Student: What is the target, and where does the binder sit on it?

Tutor: It is a bacterial SUI1 domain-containing protein. The binder, an antibody Fv, is modelled against its strands, a neighbouring helix and its C-terminal tail. All structures and binding outcomes here come from computation, not experiment.

Student: Here is the target: MRQESYKKQVPQGTQVYSTDPDPLPPPAAPDPGPPPKQQTARIWRDSKRRKGKTVTVIGGLQHDPATFEELLKTLKKSLGAGGTFKDGEIEIQGDHREAISAFFLKLGYKVKAVGG

And the starting binder: VH: EVKLHQSGAELVNPGASVKISCKAPGYISKTNYIEWVKQRPGHGLEWIGEIEFKDGDTNYNEKFKDKATFTADTSSNTAYMQLSSLTSDDSAVYYCAKDNLAYWGQGTTVTVSS VL: DIELTQSPSSMYASLGERVTITCKASQDVYQFLNWFQQKPGKSPKTLIYHADHLADGVPSRFSGSGSGQDYSLIISSLEFEDMGIYYCLQSGSSTTTFGGGTKLELK

Co-folded model of the target and the binder:
């Protein structure tokens, strides 16, 4: 599945315009998407997807796969928590909304909470 | 539980300005946004815009950008909305809120006399 | 701006009845769709966030569903305290917008 601007982010690079019926792999010189200042990290608590256990979810970002993996790795190490990247979203075990908000703001993203 | 406290009701003349305050409790993060919402009697809710507490960055609904001005005082955890050039259409209850409208103030009634 | 169309604009329902309120967005809002309840003279209260997440302290008879442009709020068994006005809200773009509201009244 491919992710466009402000959708659930899935790994996708830049593609030159094409009418090709078979989707091409994204170009390696990736479309990094908008810079952090032009992106909003949306952060919420979720207890449905992990059998009632609380995770903090980060969505609404547009990055290539390598950038998402670096963000995920850094968050897991910084918070001492497990986590994964799934369906364009980062999940971190536990309720870390405040710390994760500060993390993304420090990197220059806009940050918005998504309800309680 | 997070509760926002707004300043009291205002009765003002047409053409005047009014400034509404919205105080967040001391444990609110400076990384939060404060959002402002208008509700006229018998009408729905309208998002006026938001201000980022830390940087003072604002984002206005275009409909209100010449009507509303947001400021924030991070030392007192207080956000402000000034409404200018008041008309009867500005008579409404105004709410502040935070965290994508998860937590709301009690509302401030502004009545513009005729 | 993304327009949200709520249906119905008002309705009557009986205690114990299942109630469904819908919200249709003019474009995909990627499940950044919240539901609020407002009782007379009170501030709005969050019921549902991110389309289907129940807010803390909200009774489990409330639920949300939907994706893309089509979202629903469901009250599984209506109680007297559920009377009021319900709003959807989207934050999937830079500008937040509300639906027009649905007034829920006792039949």
């Amino acid at each position: 599945m491919r992710q466009e601007s402000y959708k659930k982010q899935v790994p996708q690079g830049t593609q030159v315009y094409s009418t090709d019926p078979d989707p091409l792999p994204p170009p390696a010189a990736p479309d990094p998407g908008p810079p952090p200042k032009q992106q909003t990290a949306r952060i919420w608590r979720d207890s449905k997807r992990r059998k009632g256990k609380t995770v903090t979810v980060i969505g609404g970002l547009q990055h290539d796969p390598a950038t998402f993996e670096e963000l995920l790795k850094t968050l897991k190490k910084s918070l001492g928590a497990g986590g994964t990247f799934k369906d364009g979203e980062i999940e971190i075990q536990g309720d870390h909304r405040e710390a994760i908000s500060a993390f993304f703001l420090k990197l220059g993203y806009k940050v918005k909470a998504v309800g309680g | 539980e997070v509760k926002l406290h707004q300043s009291g009701a205002e009765l003002v003349n047409p053409g005047a300005s009014v400034k509404i305050s919205c105080k967040a409790p001391g444990y609110i993060s400076k990384t939060n946004y404060i959002e402002w919402v208008k509700q006229r009697p018998g009408h729905g809710l309208e998002w006026i815009g938001e201000i980022e507490f830390k940087d003072g960055d604002t984002n206005y609904n275009e409909k209100f950008k010449d009507k509303a001005t947001f400021t924030a005082d991070t030392s007192s955890n207080t956000a402000y909305m000034q409404l200018s050039s008041l008309t009867s259409d500005d008579s409404a209850v105004y709410y502040c809120a935070k965290d994508n409208l998860a937590y709301w103030g009690q509302g401030t009634t502004v009545t513009v006399s005729s | 701006d993304i327009e949200l169309t709520q249906s119905p604009s008002s309705m009557y329902a009986s205690l114990g009845e299942r109630v469904t309120i819908t919200c249709k967005a003019s474009q995909d809002v990627y499940q950044f769709l919240n539901w609020f309840q407002q009782k007379p003279g009170k501030s709005p209260k969050t019921l549902i966030y991110h389309a289907d997440h129940l807010a803390d302290g909200v009774p489990s008879r409330f639920s949300g569903s939907g994706s893309g442009q089509d979202y629903s709020l469901i009250i599984s068994s209506l109680e007297f305290e559920d009377m009021g006005i319900y709003y959807c809200l989207q934050s999937g773009s830079s500008t937040t917008t509300f639906g027009g509201g649905t007034k829920l009244e006792l039949k």

I number each chain sequentially, with HC and LC for the binder's heavy and light chains. Would a mutant with tyrosine in place of HC Thr31 and serine in place of LC Phe32 bind more weakly than this baseline, or more strongly?

Tutor: More weakly, the prediction says. HC Thr31 rests against target Leu105, and LC Phe32 against target Arg42, Trp44 and Val114. The mutant has no reliable pose. Losing that aromatic ring is a plausible cost, but either swap could be responsible.

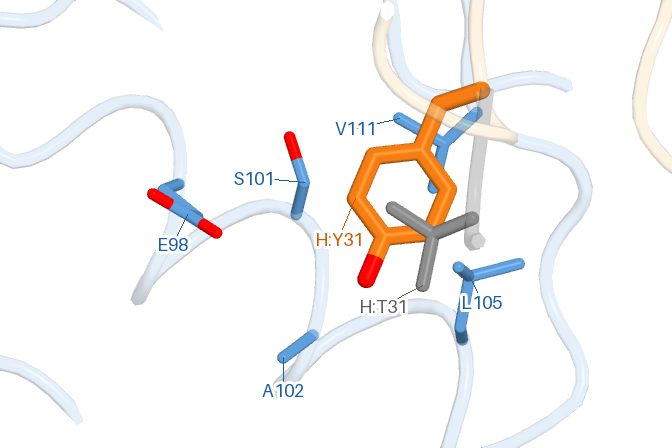
Tyrosine (orange) in place of HC Thr31 (gray), with target Glu98, Ser101, Ala102, Leu105 and Val111 in blue. Here and below, any dashes link polar atoms that lie close in one sampled model; some don't hold up in repeat predictions, and the text doesn't count them.

Student: Does serine in place of LC Asp52, with lysine in place of LC His53, reduce affinity?

Tutor: Yes, predicted affinity decreases. LC Asp52 has no steady contact, but LC His53 lies against target Trp44 and hydrogen-bonds to target Asp46. Lysine might seem to suit an aspartate, yet it may not reproduce the ring's fit. The mutant's placement is too uncertain to tell.

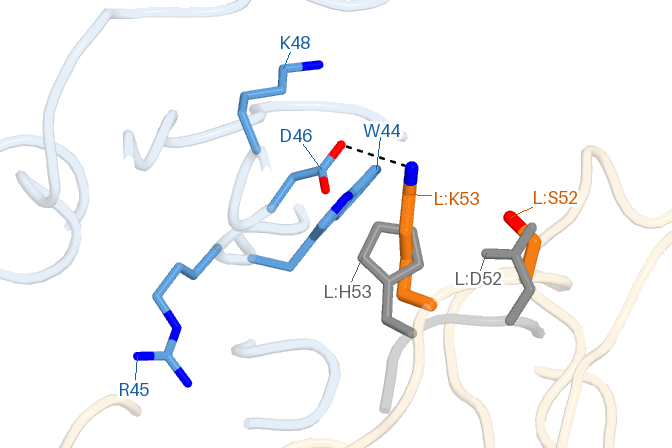
Serine in place of LC Asp52 and lysine in place of LC His53, with target Trp44, Arg45, Asp46 and Lys48.

Student: Give me a call on isoleucine in place of HC Thr31 plus aspartate in place of LC His53: keep, cut, or indifferent?

Tutor: Cut; predicted binding worsens greatly, and no dependable pose emerges. Aspartate would put a negative charge beside target Asp46, where histidine offers a hydrogen bond. Repulsion is a reasonable guess, though the swap beside target Leu105 may contribute.

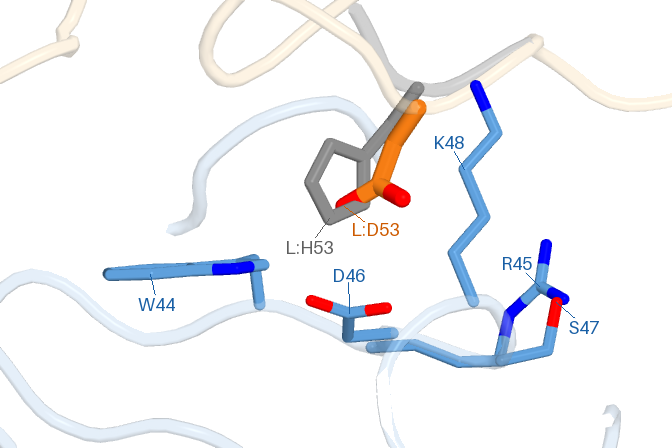
Aspartate in place of LC His53, with target Trp44 through Lys48.

Student: Any binding penalty from valine in place of HC Asp99 and leucine in place of LC Tyr30?

Tutor: Yes, a predicted penalty. In the baseline, HC Asp99 touches target Ala113, while LC Tyr30 has no consistent partner. Valine looks a natural neighbour for alanine, but the mutant's contacts are unresolved and the old ones don't explain the loss.

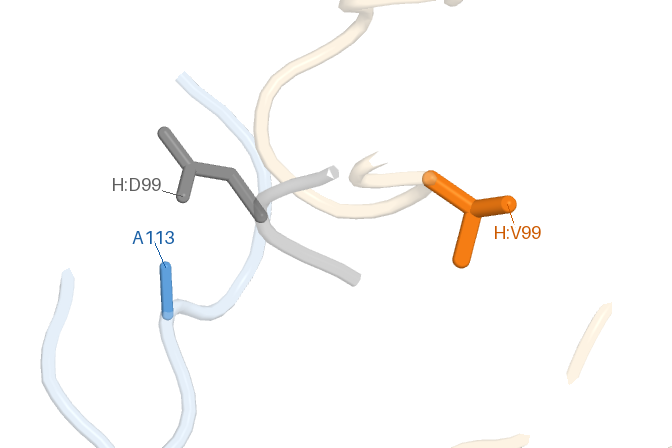
Valine in place of HC Asp99, laid onto the baseline pose beside target Ala113.

Student: With tyrosine in place of HC Asn100, how well does this binder bind?

Tutor: Less well than before, by the prediction. The asparagine only grazes target Ala113, Val114 and Gly115. A large ring may not fit so near the tail, though there is no trustworthy pose to confirm crowding.

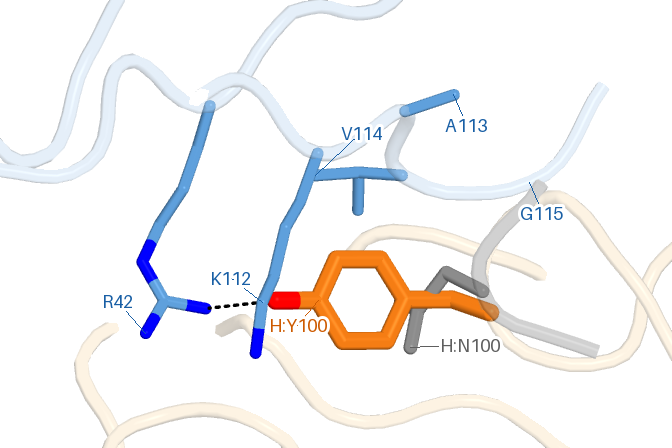
Tyrosine in place of HC Asn100, with target Arg42 and Lys112 through Gly115.

Student: Does the mutant with glutamate in place of LC Ser91 lose affinity?

Tutor: Yes, it is expected to. LC Ser91 makes a backbone hydrogen bond with target Arg42. Glutamate could in principle pair with that arginine, but the mutant settles into no clear arrangement. Perhaps the longer, charged side chain lacks room.

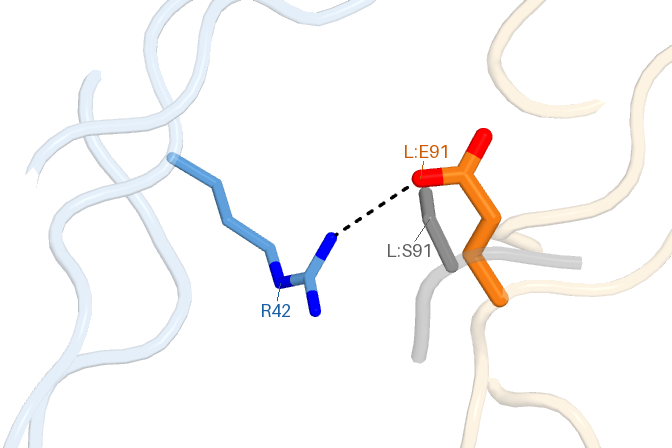
Glutamate in place of LC Ser91, with target Arg42.

Student: Would tryptophan in place of HC Glu50, with leucine in place of HC Asp99, make binding weaker or stronger?

Tutor: Weaker, as modelled. HC Glu50 forms a salt bridge with target Lys112, which tryptophan cannot preserve, and HC Asp99 meets target Ala113. The new contacts are uncertain, but removing two acids near a lysine-bearing strand probably spoils the charge match.

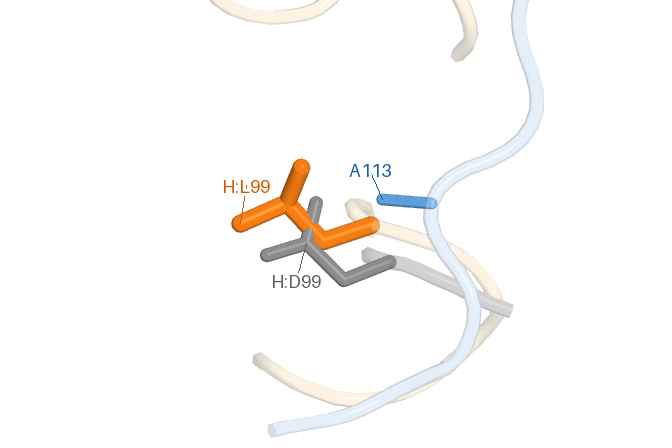
Leucine in place of HC Asp99, with target Ala113.

Student: Does phenylalanine in place of HC Leu101, with serine in place of LC Asp52, reduce affinity?

Tutor: Yes, computed affinity falls sharply. Neither original residue steadily touches the target in the baseline, and the mutant cannot be placed reliably, so contacts offer no explanation.

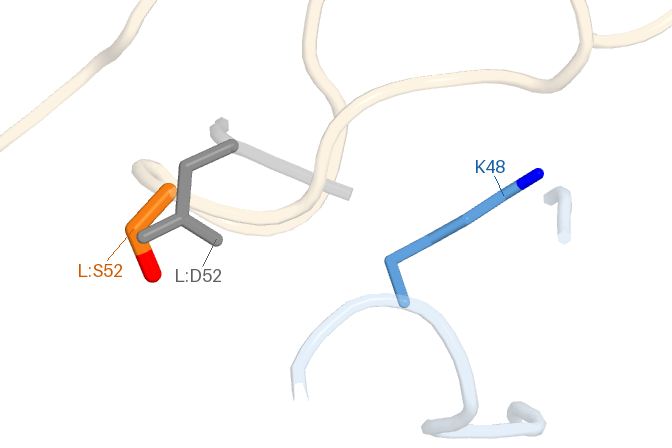
Serine in place of LC Asp52, with target Lys48.

Student: Keep, cut, or indifferent on isoleucine in place of HC Asp99 and valine in place of LC His50?

Tutor: Cut; modelled binding is much worse, with no convincing pose. LC His50 nestles against target Trp44 and Val114, which the shorter valine may fail to span. This is also the third loss with a hydrophobic residue at HC 99, beside target Ala113, though always alongside another swap.

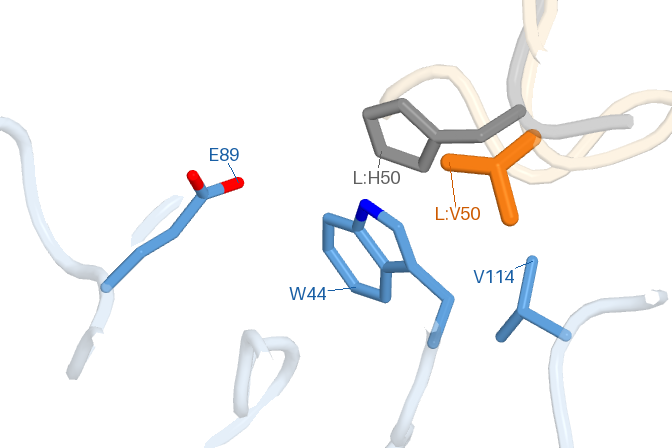
Valine in place of LC His50, laid onto the baseline pose with target Trp44, Glu89 and Val114.

Student: Any penalty from tyrosine in place of HC Thr31 and phenylalanine in place of HC Tyr33?

Tutor: Yes, a computed penalty. HC Tyr33 lies along target Lys112, and phenylalanine keeps its ring but drops the hydroxyl. At HC 31, every mutant with a bulkier residue beside target Leu105 fares worse, so size may matter. No mutant isolates that, however, and this one's geometry is unclear.

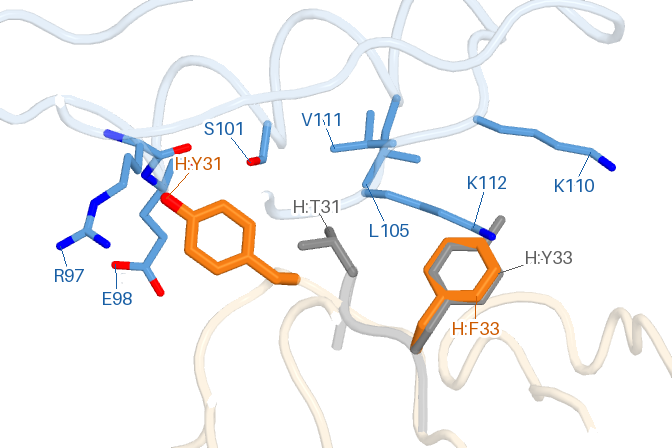
Tyrosine in place of HC Thr31 and phenylalanine in place of HC Tyr33, laid onto the baseline pose near target Leu105, Lys110 and Lys112.

Student: With serine in place of LC Tyr49, how well does it bind?

Tutor: Less well, the model suggests. This framework tyrosine touches target Trp44, Gly115 and Gly116 and hydrogen-bonds to the target backbone at Arg45 and Gly116. The mutant's pose is in doubt, but serine is presumably too short to do either job.

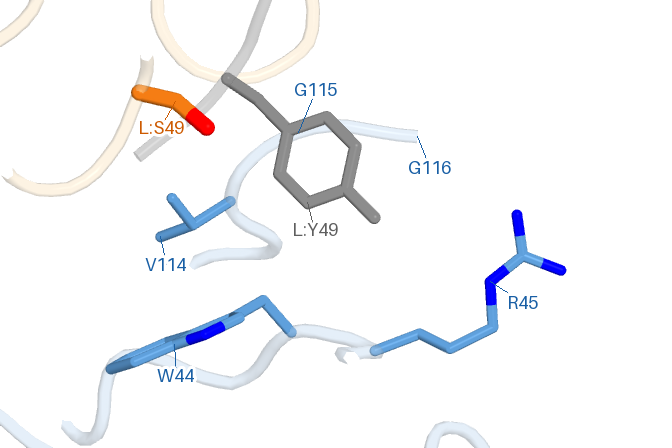
Serine in place of LC Tyr49, with target Trp44, Arg45 and Val114 through Gly116.

Student: Does the mutant with glutamate in place of LC Asp56 and arginine in place of LC Ser93 lose affinity?

Tutor: No, predicted affinity is about preserved. Glutamate keeps the salt bridge to target Arg45, and the new arginine, like the serine, only brushes target Arg42. With nothing gained, the starting design remains the baseline.

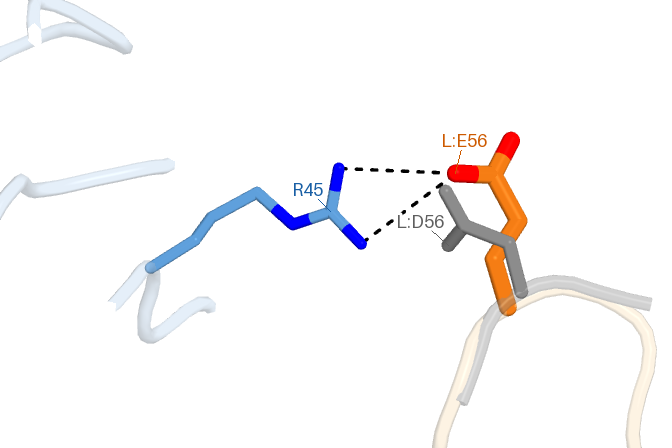
Glutamate in place of LC Asp56, with target Arg45.

Student: Would threonine in place of HC Ile28, with arginine in place of HC Lys30, make binding weaker or stronger?

Tutor: Far stronger, by the prediction, and this becomes the baseline. Neither old residue has a steady contact. Now HC Thr28 hydrogen-bonds to target Glu98, which isoleucine's side chain cannot do. HC Arg30 hydrogen-bonds to the backbone of target Gly116 and lies against target Arg97 despite their like charges.

Between them, HC Ser29 gains a backbone hydrogen bond to target Glu98 and meets target Ser101 and Ala102. Meanwhile HC Thr31 leaves target Leu105, and LC Tyr49 loses its packing against target Gly116. The loop seems to settle more fully onto the helix, though neither swap can take sole credit.

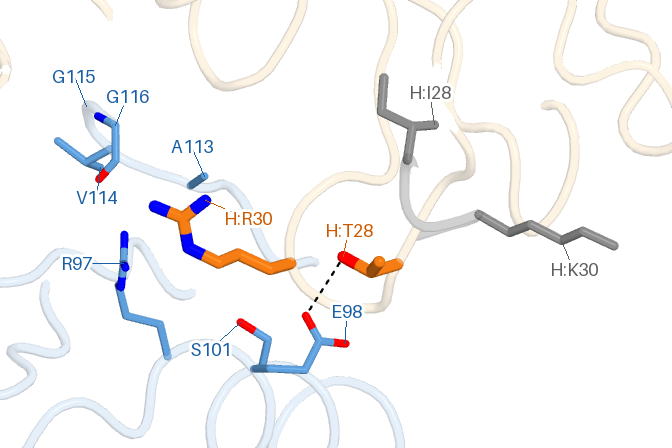
Threonine in place of HC Ile28 and arginine in place of HC Lys30, with the old binder laid onto the new pose near target Arg97, Glu98, Ser101 and Gly116.

Student: Does lysine in place of LC Ala55 reduce that baseline's affinity?

Tutor: No, computed affinity seems steady. Neither side chain holds a contact with the target. Elsewhere HC Arg30 comes to touch target Glu98, without evident benefit, so the swap is not carried forward.

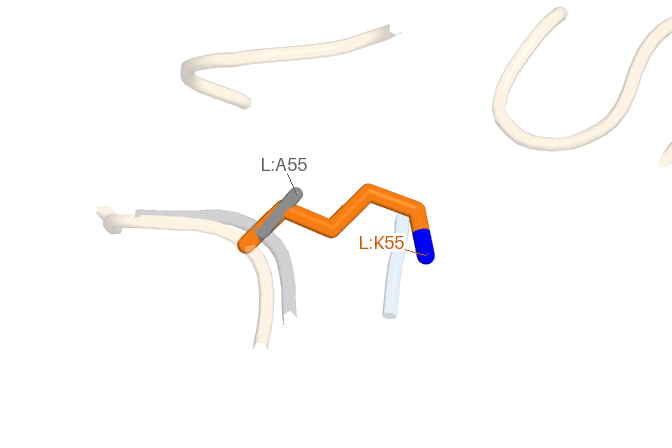
Lysine in place of LC Ala55, with no target residue near enough to draw.

Student: Give me a call on alanine in place of HC Asn100: keep, cut, or indifferent?

Tutor: Keep; predicted binding improves. Where asparagine skims target Ala113 and Val114, alanine sits against Val114. LC Asn34 gains a hydrogen bond to that valine's backbone, and LC Tyr49 regains its packing against target Gly116. HC Arg30 loses its bond to that glycine, and LC Phe32 a contact with target Gly60. Since tyrosine at HC 100 does worse, I infer that a small side chain lets the tail seat more snugly.

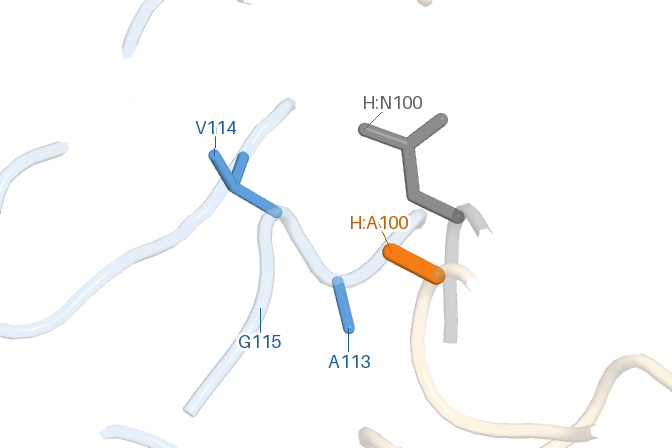
Alanine in place of HC Asn100, with target Ala113, Val114 and Gly115.

Student: Which design comes out best overall?

Tutor: The one carrying HC Thr28, Arg30 and Ala100. It is predicted to bind far better than the start, with a confidently modelled interface: VH: EVKLHQSGAELVNPGASVKISCKAPGYTSRTNYIEWVKQRPGHGLEWIGEIEFKDGDTNYNEKFKDKATFTADTSSNTAYMQLSSLTSDDSAVYYCAKDALAYWGQGTTVTVSS VL: DIELTQSPSSMYASLGERVTITCKASQDVYQFLNWFQQKPGKSPKTLIYHADHLADGVPSRFSGSGSGQDYSLIISSLEFEDMGIYYCLQSGSSTTTFGGGTKLELK

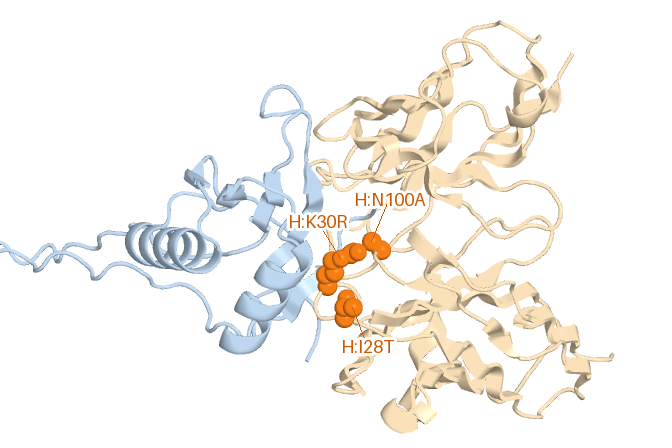
The whole final complex, with the target pale blue, the binder pale orange and the changed side chains as orange spheres.

Student: So what does this target want from a binder?

Tutor: At the helix, the predictions favor HC Thr28 and Arg30 together, flanking Ser29, with hydrogen bonds to target Glu98. At the tail, they favor a small residue at HC 100 against target Val114. Around target Trp44, Asp46 and the tail, they favor retaining the rings of LC Phe32, Tyr49, His50 and His53, though only Tyr49 is tested alone.

Acids meet the target's basic residues: HC Glu50 pairs with Lys112, and either aspartate or glutamate at LC 56 with Arg45. In the final model, HC Glu52, Asp55 and Asp57 also pair with target Lys110, although no swap probes them.

The predictions argue against bulk at HC 100, glutamate at LC 91 and shrinking LC Tyr49. More tentatively, because those swaps come in pairs, they disfavor larger residues at HC 31, hydrophobic ones at HC 99 and serine at LC 52.